Designing a minibinder against a plant O-methyltransferase dimerisation domain

An aspartate stands out on the target's binding surface, a negative charge on a helix beside methionines and valines. The target is a plant O-methyltransferase dimerisation domain-containing protein from Paniceae, possibly just one domain of it, and the binder is a helical protein of 91 residues. All structures and binding effects here come from computation, not experiment.

Target sequence: MEQEADAELPHTRRELLQASIDLTRHTLSYVKSMALRCAVQLGVADAIHGAGGDVSLDGLAAALSLAPSKLPCLCRVMRVLTASGVFAQADGGGYRFTPVSTLLLSDGGGGGGCRSLQQLVRIQLSPFCVSPVTNLAEWFARDDETPFAMIFGAGHWDFCGRDPGFSAFFNGAMACDSRFVMDAVIH

Starting binder: DIFEEFLERFEDFFDDDDDDDDFDDDDEDRFRRLRRKLDDDEELTAADYLWLKYQILKRGRSLGVDPDSPMGQLVDRLGYEEEFFHFFILR

Modelled complex:
Amino acid sequence: MEQEADAELPHTRRELLQASIDLTRHTLSYVKSMALRCAVQLGVADAIHGAGGDVSLDGLAAALSLAPSKLPCLCRVMRVLTASGVFAQADGGGYRFTPVSTLLLSDGGGGGGCRSLQQLVRIQLSPFCVSPVTNLAEWFARDDETPFAMIFGAGHWDFCGRDPGFSAFFNGAMACDSRFVMDAVIH
Amino acid sequence: DIFEEFLERFEDFFDDDDDDDDFDDDDEDRFRRLRRKLDDDEELTAADYLWLKYQILKRGRSLGVDPDSPMGQLVDRLGYEEEFFHFFILR
Repeated sequence: MEQEADAELPHTRRELLQASIDLTRHTLSYVKSMALRCAVQLGVADAIHGAGGDVSLDGLAAALSLAPSKLPCLCRVMRVLTASGVFAQADGGGYRFTPVSTLLLSDGGGGGGCRSLQQLVRIQLSPFCVSPVTNLAEWFARDDETPFAMIFGAGHWDFCGRDPGFSAFFNGAMACDSRFVMDAVIH
Repeated sequence: DIFEEFLERFEDFFDDDDDDDDFDDDDEDRFRRLRRKLDDDEELTAADYLWLKYQILKRGRSLGVDPDSPMGQLVDRLGYEEEFFHFFILR
């Protein structure tokens, strides 16, 4: 059994175990993005800011008006984000900012709005961007100009013309992203 | 403001290398239209913002920007993932 498997595969069992770990890391990479989207939708950064820059799990859940039954799930979402460096966790367990999560404040931390990338994150992790990507393989067999057009029935720019809410959402995101990039280049 | 400041510097990116073909006639026309919009206090559109961003990325690669500078780090970080996003989603 093991010898025939090795003959059919050019790699040892130990190499395949490591490869499976690496493959799983690729497969579950979307969890980081979805935890980030969840934190943005719930307003975690603004809640930490409102609590003075350090908040317990219970304090965060209270600020977000979450049912007590959701605390274990909130803890797991925050663990993904602290382990990946979006938020920090103090030795006492309180959640705090990193430079990354300060970009998620809705008003840019009171600095005139130039420093918020929240709207960019909202559009990039929205179904409008995620759904086309989840169906990318199908698109290769289609004549649609883009995966977006395949999923939504119109090109991205035509969709903006039809839907004022989407257009405003997208324009706000592009403006904040471009403003941030220009500032970085000039200064 | 920041966009006006960038547009003033944008021409300097090209004037140091007159034989660089990355800034074609269509790009020049769009640059002038954007300049006119800012002079008239006209609001930029999402397409305007995206065009400016991708000019930065295009010029940075073309001009051999120092990879340790803020521009070089931005071009490198936003490289093929942003290109993928633009090409398959926003086009």

That aspartate is the target's D177. Each trial alters the template, the best design so far, and is judged against it. Changed residues belong to the binder, and the residues they touch belong to the target.

Trial 1. In the binder's third helix, L52 rests on the target's M182, and K53 forms a salt bridge with D177. What do L52V and K53I do together? Result: The predicted effect is negative, and the variant has no reliable placement. Isoleucine cannot pair with a charge and valine has less reach than leucine, so either change could be responsible.

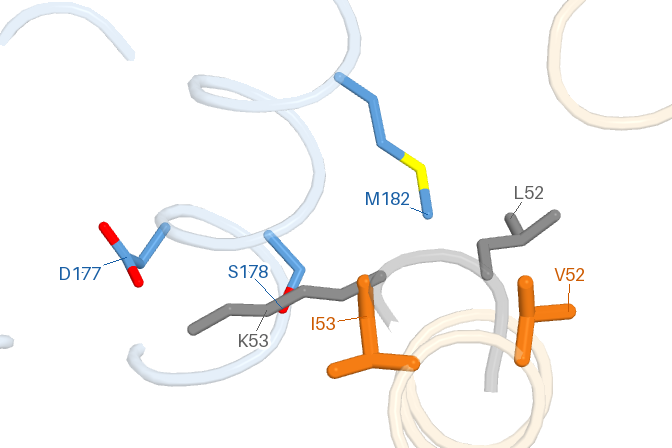
K53I and L52V near the target's D177, S178 and M182, with old side chains gray, new ones orange and target residues blue. The close-ups each come from a single predicted structure, whose polar contacts are dashed; the text goes by what most predictions agree on, which may be fewer bonds.

Trial 2. A46, also in the third helix, lies against the target's F170, N171 and M174, and its backbone hydrogen-bonds to N171. How does A46L fare? Result: This variant is expected to be a weaker binder, and its position is uncertain. Leucine probably needs more room than this close approach allows.

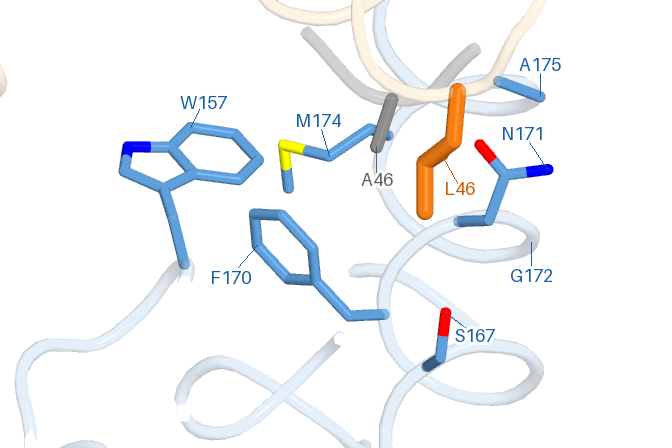
A46L laid onto the template's pose, near the target's W157, F170, N171 and M174.

Trial 3. The loop residue L44 grazes the target's N171, while I89 in the fourth helix packs against C129 and P132. What follows from L44V with I89A? Result: The predicted effect is neutral, so the template stays. The binder shifts, leaving V44 brushing S178 and A89 brushing T146, F148 and H156. Binder residues F31, L34 and L38 pick up contacts with M182 or R179 as I2 and F3 lose some, which may even things out.

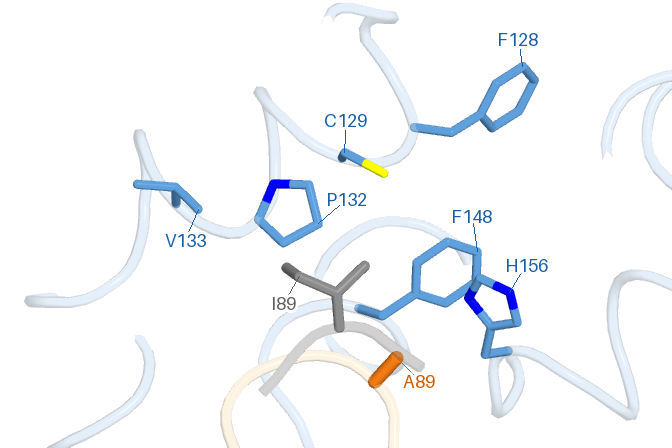
I89A near the target's C129, P132, F148 and H156.

Trial 4. A46 sits close to the target's N171, and L74 in the fourth helix touches V181. What happens with A46R and L74E? Result: A weaker binder is expected, with no dependable pose. Arginine may crowd position 46, as leucine seems to, while glutamate puts a charge by a hydrophobic valine. Their effects cannot be separated.

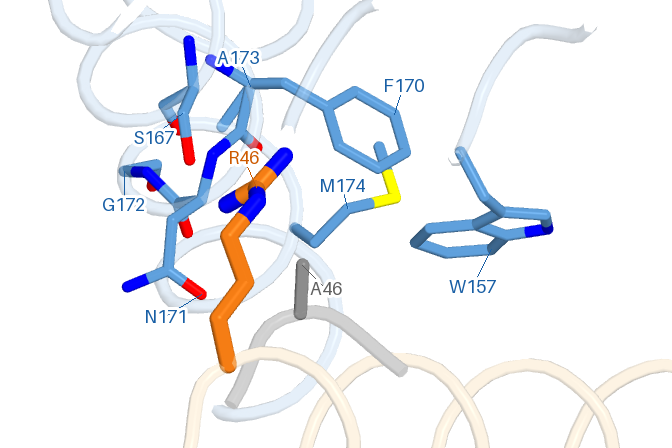
A46R laid onto the template's pose, near the target's W157, F170, N171 and M174.

Trial 5. F6 in the first helix covers the target's M182 and I186. Y49 in the third lies along M174, A175 and S178, with a backbone hydrogen bond to S178. What comes of F6M and Y49E? Result: The pair has a negative predicted effect and yields no trustworthy pose. Losing either ring may cost packing, and glutamate adds a negative charge near the target's acidic D177.

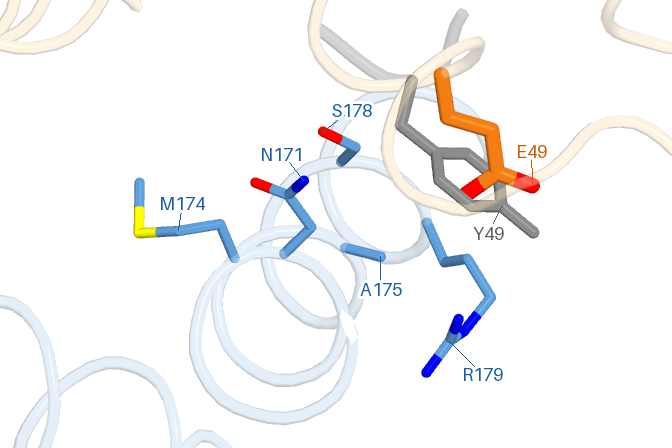
Y49E near the target's M174, A175 and S178.

Trial 6. E5 in the first helix touches the target's I186, while the loop residue E43 has no lasting contact. Do E5R and E43D matter? Result: Predicted binding is about the same, and neither change is kept. R5 still touches I186 and D43 stays free, suggesting that this contact cares little about the sign of the charge.

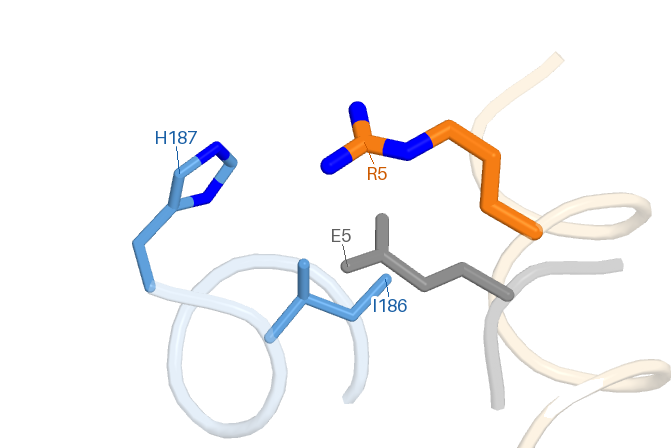
E5R beside the target's I186 and H187.

Trial 7. Y49 lies over the target's M174, A175 and S178, and K53 pairs with D177. What about Y49F with K53I? Result: The variant is expected to bind more weakly, and its placement is unresolved. K53I appears in trial 1 too, making the lost charge pair a suspect, although removing tyrosine's hydroxyl could contribute.

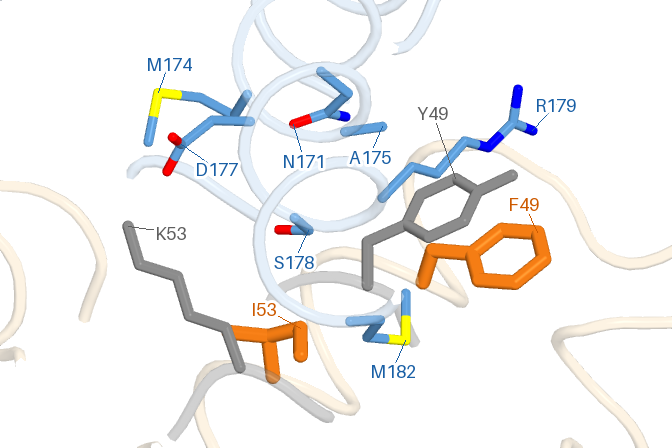
Y49F and K53I near the target's M174, D177 and S178.

Trial 8. R91, at the binder's tail, hydrogen-bonds to the backbone of the target's E145. What does R91E do? Result: The predicted effect is roughly neutral, though doubtful because the pose is unreliable. No new contacts can be read to explain it, and R91 stays.

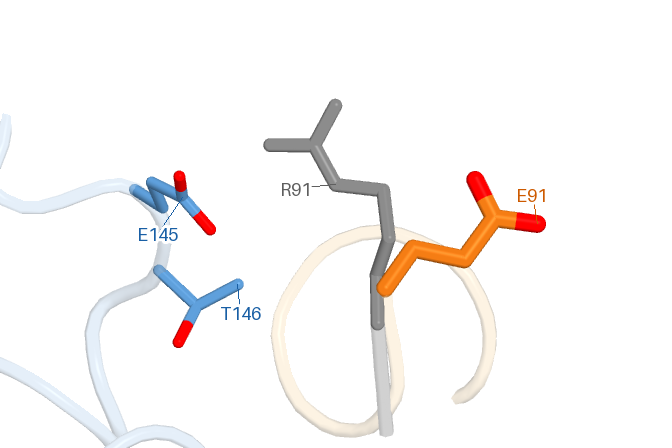
R91E near the target's E145 and T146.

Trial 9. Y49 packs along the target's M174, A175 and S178, bonding to S178 through its backbone. How does Y49H compare? Result: It is expected to be a stronger binder and becomes the template. H49 keeps those neighbors and hydrogen-bonds to S178, while the binder's I2 gains contact with R179. A smaller ring with polar nitrogens seems to suit this spot, combining packing with a partner for the serine.

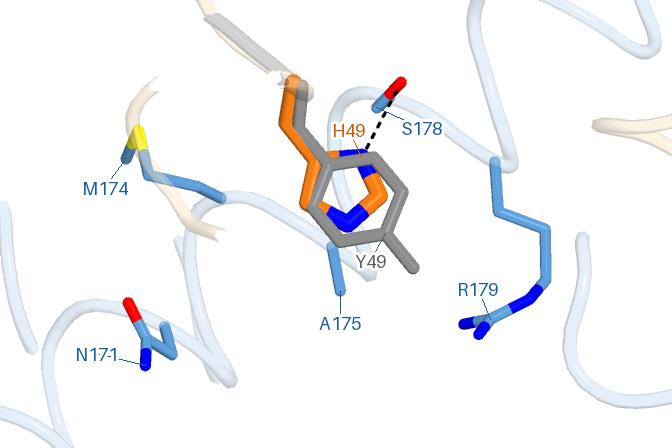
Y49H near the target's M174, A175 and S178.

Trial 10. F3 in the first helix meets the target's S178, R179 and M182, and I56 in the third touches M182 and V185. What is the effect of F3Y and I56F? Result: The predicted effect is strongly negative, with no credible pose. Both side chains grow, so crowding around M182 is plausible, but neither can be singled out.

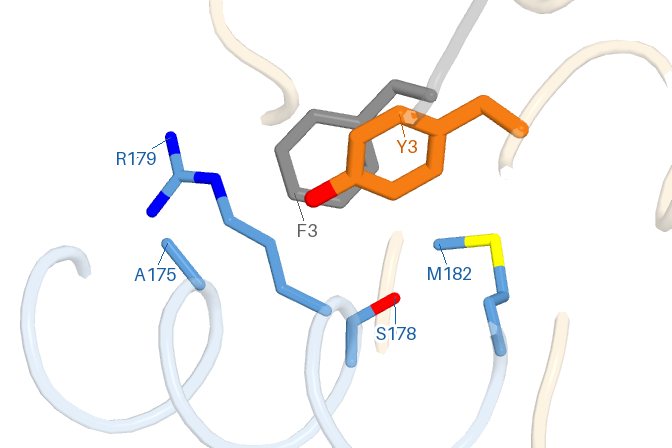
F3Y near the target's S178, R179 and M182.

Trial 11. F6 packs against the target's M182, V185 and I186, while E82 in the fourth helix sits near the like-charged D177. Where do F6Y and E82Q lead? Result: A weaker binder is predicted. Y6 keeps the same neighbors, Q82 makes no stable contact, and the binder's M71 reaches A184. The binder's R77, however, loses its salt bridge with D177. That loss, or a hydroxyl on a hydrophobic patch, may outweigh any relief from repulsion.

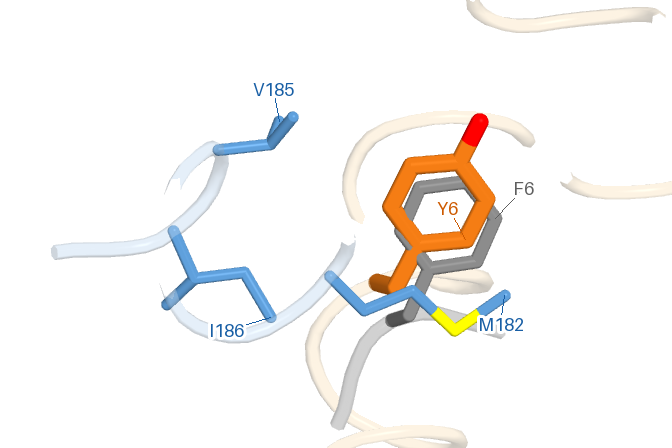
F6Y against the target's M182, V185 and I186.

Trial 12. A46 touches the target's W157, F170, N171 and M174, and F85 in the fourth helix rests on C129. What do A46G and F85Y bring? Result: The predicted effect is positive, and both changes enter the template. G46 gives up side-chain packing but retains the backbone bond to N171. Y85 hydrogen-bonds to Q124, and the binder's F88 gains V133. Glycine may ease a tight fit and tyrosine's hydroxyl may add an anchor, but their shares are unknown.

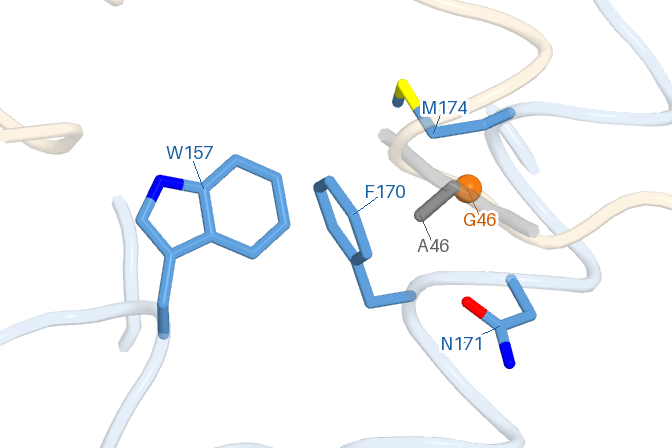
A46G near the target's W157, F170, N171 and M174.

Trial 13. E5 touches the target's I186, and E81 in the fourth helix lies near the negative D177. How do E5A and E81M play out? Result: This design is expected to be a stronger binder, and both changes carry forward. A5 only skims I186, while M81 packs against L120 and D177. The binder's K53 adds hydrogen bonds to S178 and the M174 backbone, and Y85 now packs against Q124. Trading repulsion for packing at position 81 is a likely explanation, though that change is not tested alone.

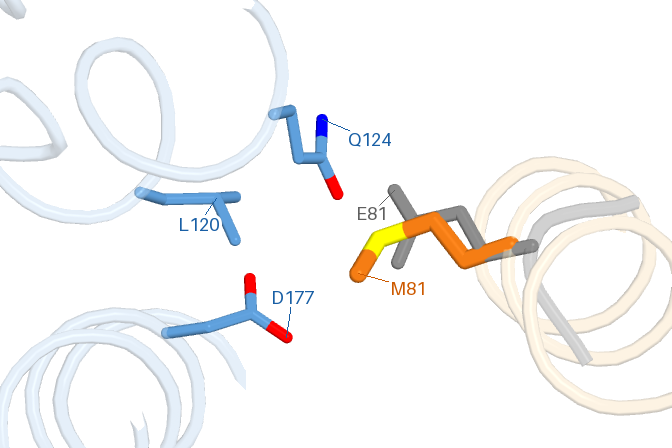
E81M near the target's L120, Q124 and D177.

Trial 14. F84 in the fourth helix covers the target's C129 and V133. What does F84E do? Result: The predicted effect is neutral, and the template stands. E84 has no persistent contact, and the binder's Y85 gains C129 while losing its hydrogen bond to Q124. The neighboring ring may partly fill in for the missing one.

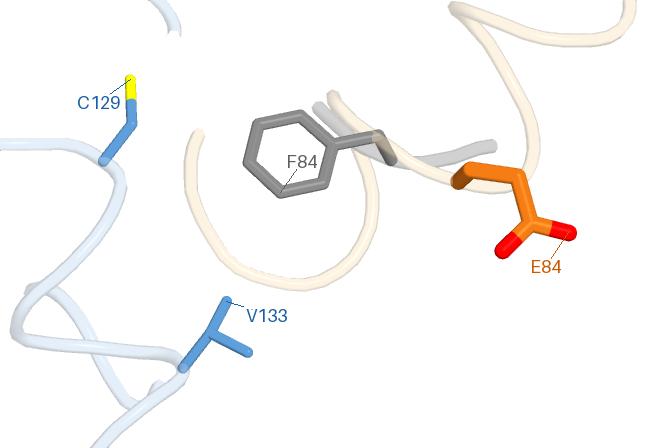
F84E near the target's C129 and V133.

Trial 15. F3 lies against the target's S178, R179 and M182. K53 pairs with D177, touches V181 and hydrogen-bonds to S178 and the M174 backbone. What happens with F3H and K53L? Result: The predicted effect is negative. H3 bonds to S178 and touches R179 but leaves M182. L53 packs against D177, S178 and V181 without any polar bond, and the binder's Y85 lets go of Q124. Lysine's charged tip again looks valuable, though F3H may share the cost.

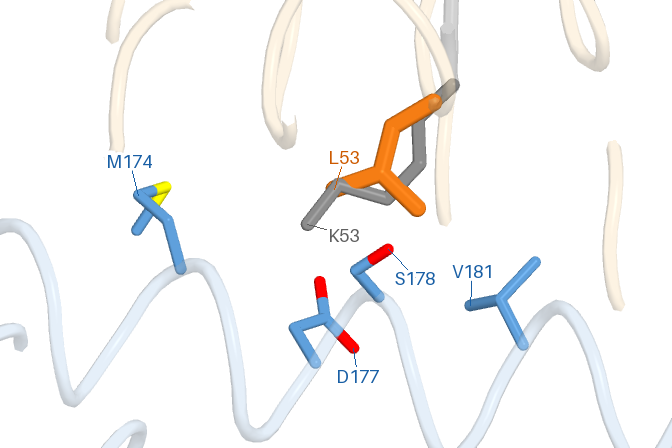
K53L near the target's M174, D177, S178 and V181.

Trial 16. D40 in the second helix has no regular target contact, and L90 in the fourth meets the target's H156 and W157. Do D40N and L90V make a difference? Result: Expected binding hardly moves, so neither is adopted. N40 remains free, V90 keeps both neighbors, and the binder's Y85 gains M174. A shorter hydrophobic side chain apparently suffices at position 90.

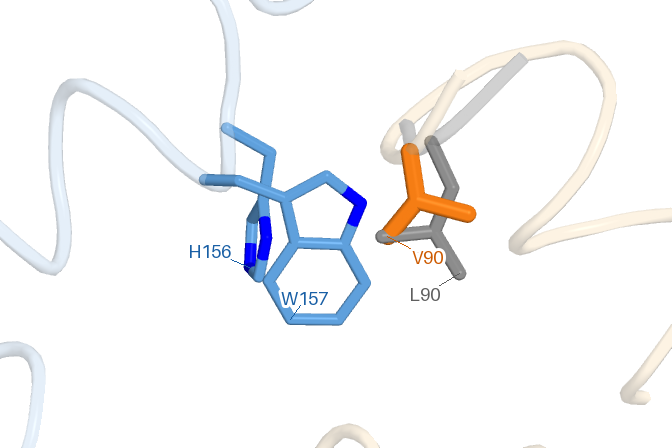
L90V beside the target's H156 and W157.

Trial 17. L90 touches the target's H156 and W157, while R91 rests on E145 and bonds to its backbone. What about L90V with R91N? Result: Once more the predicted effect is neutral, and the template is unchanged. V90 holds the same contacts, and N91 both touches and hydrogen-bonds to E145, suggesting that a positive charge is dispensable here.

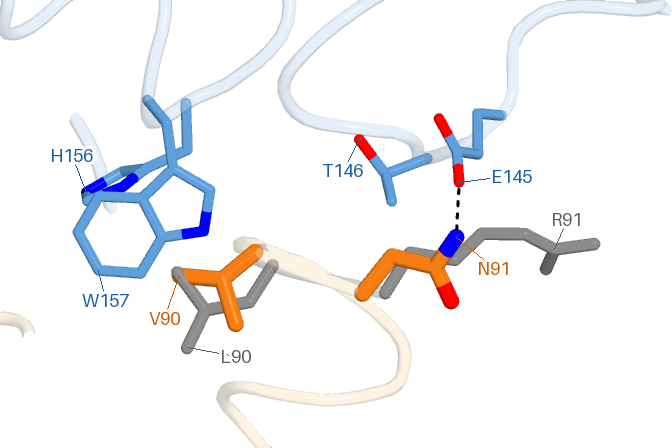
L90V and R91N near the target's E145, H156 and W157.

The best design overall is the template from trial 13, carrying E5A, A46G, Y49H, E81M and F85Y. It is expected to be a far stronger binder than the start, with a confidently modelled interface.

Final binder: DIFEAFLERFEDFFDDDDDDDDFDDDDEDRFRRLRRKLDDDEELTGADHLWLKYQILKRGRSLGVDPDSPMGQLVDRLGYMEEFYHFFILR

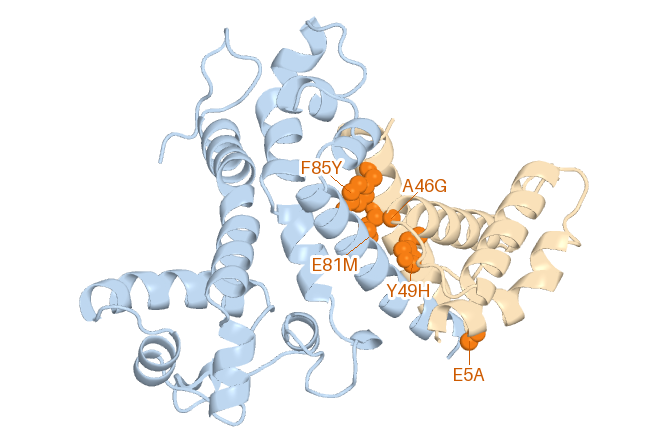
The final complex, with the target pale blue, the binder pale orange and side chains that differ from the start as orange spheres.

What does this target want? The predictions favor a binder that follows its helix from F170 to I186. Around the target's D177, they favor positive partners, the binder's K53 and R77, with an uncharged, hydrophobic M81 nearby. They also favor a tiny residue at binder position 46 against N171, histidine at 49 beside S178, and tyrosine at 85 facing Q124. The binder's F3, F6, L52, I56 and L74 supply hydrophobic cover for M182, V181, V185 and I186, while L50 and L90 meet W157. Binder positions 5, 84, 89, 90 and 91 appear more forgiving.

The predictions argue against bulk at binder position 46, hydrophobic replacements for K53, and added size or polarity against the patch around the target's M182. Most of these lessons rest on paired changes, so the clearest are the single ones: alanine over leucine at 46, and histidine over tyrosine at 49.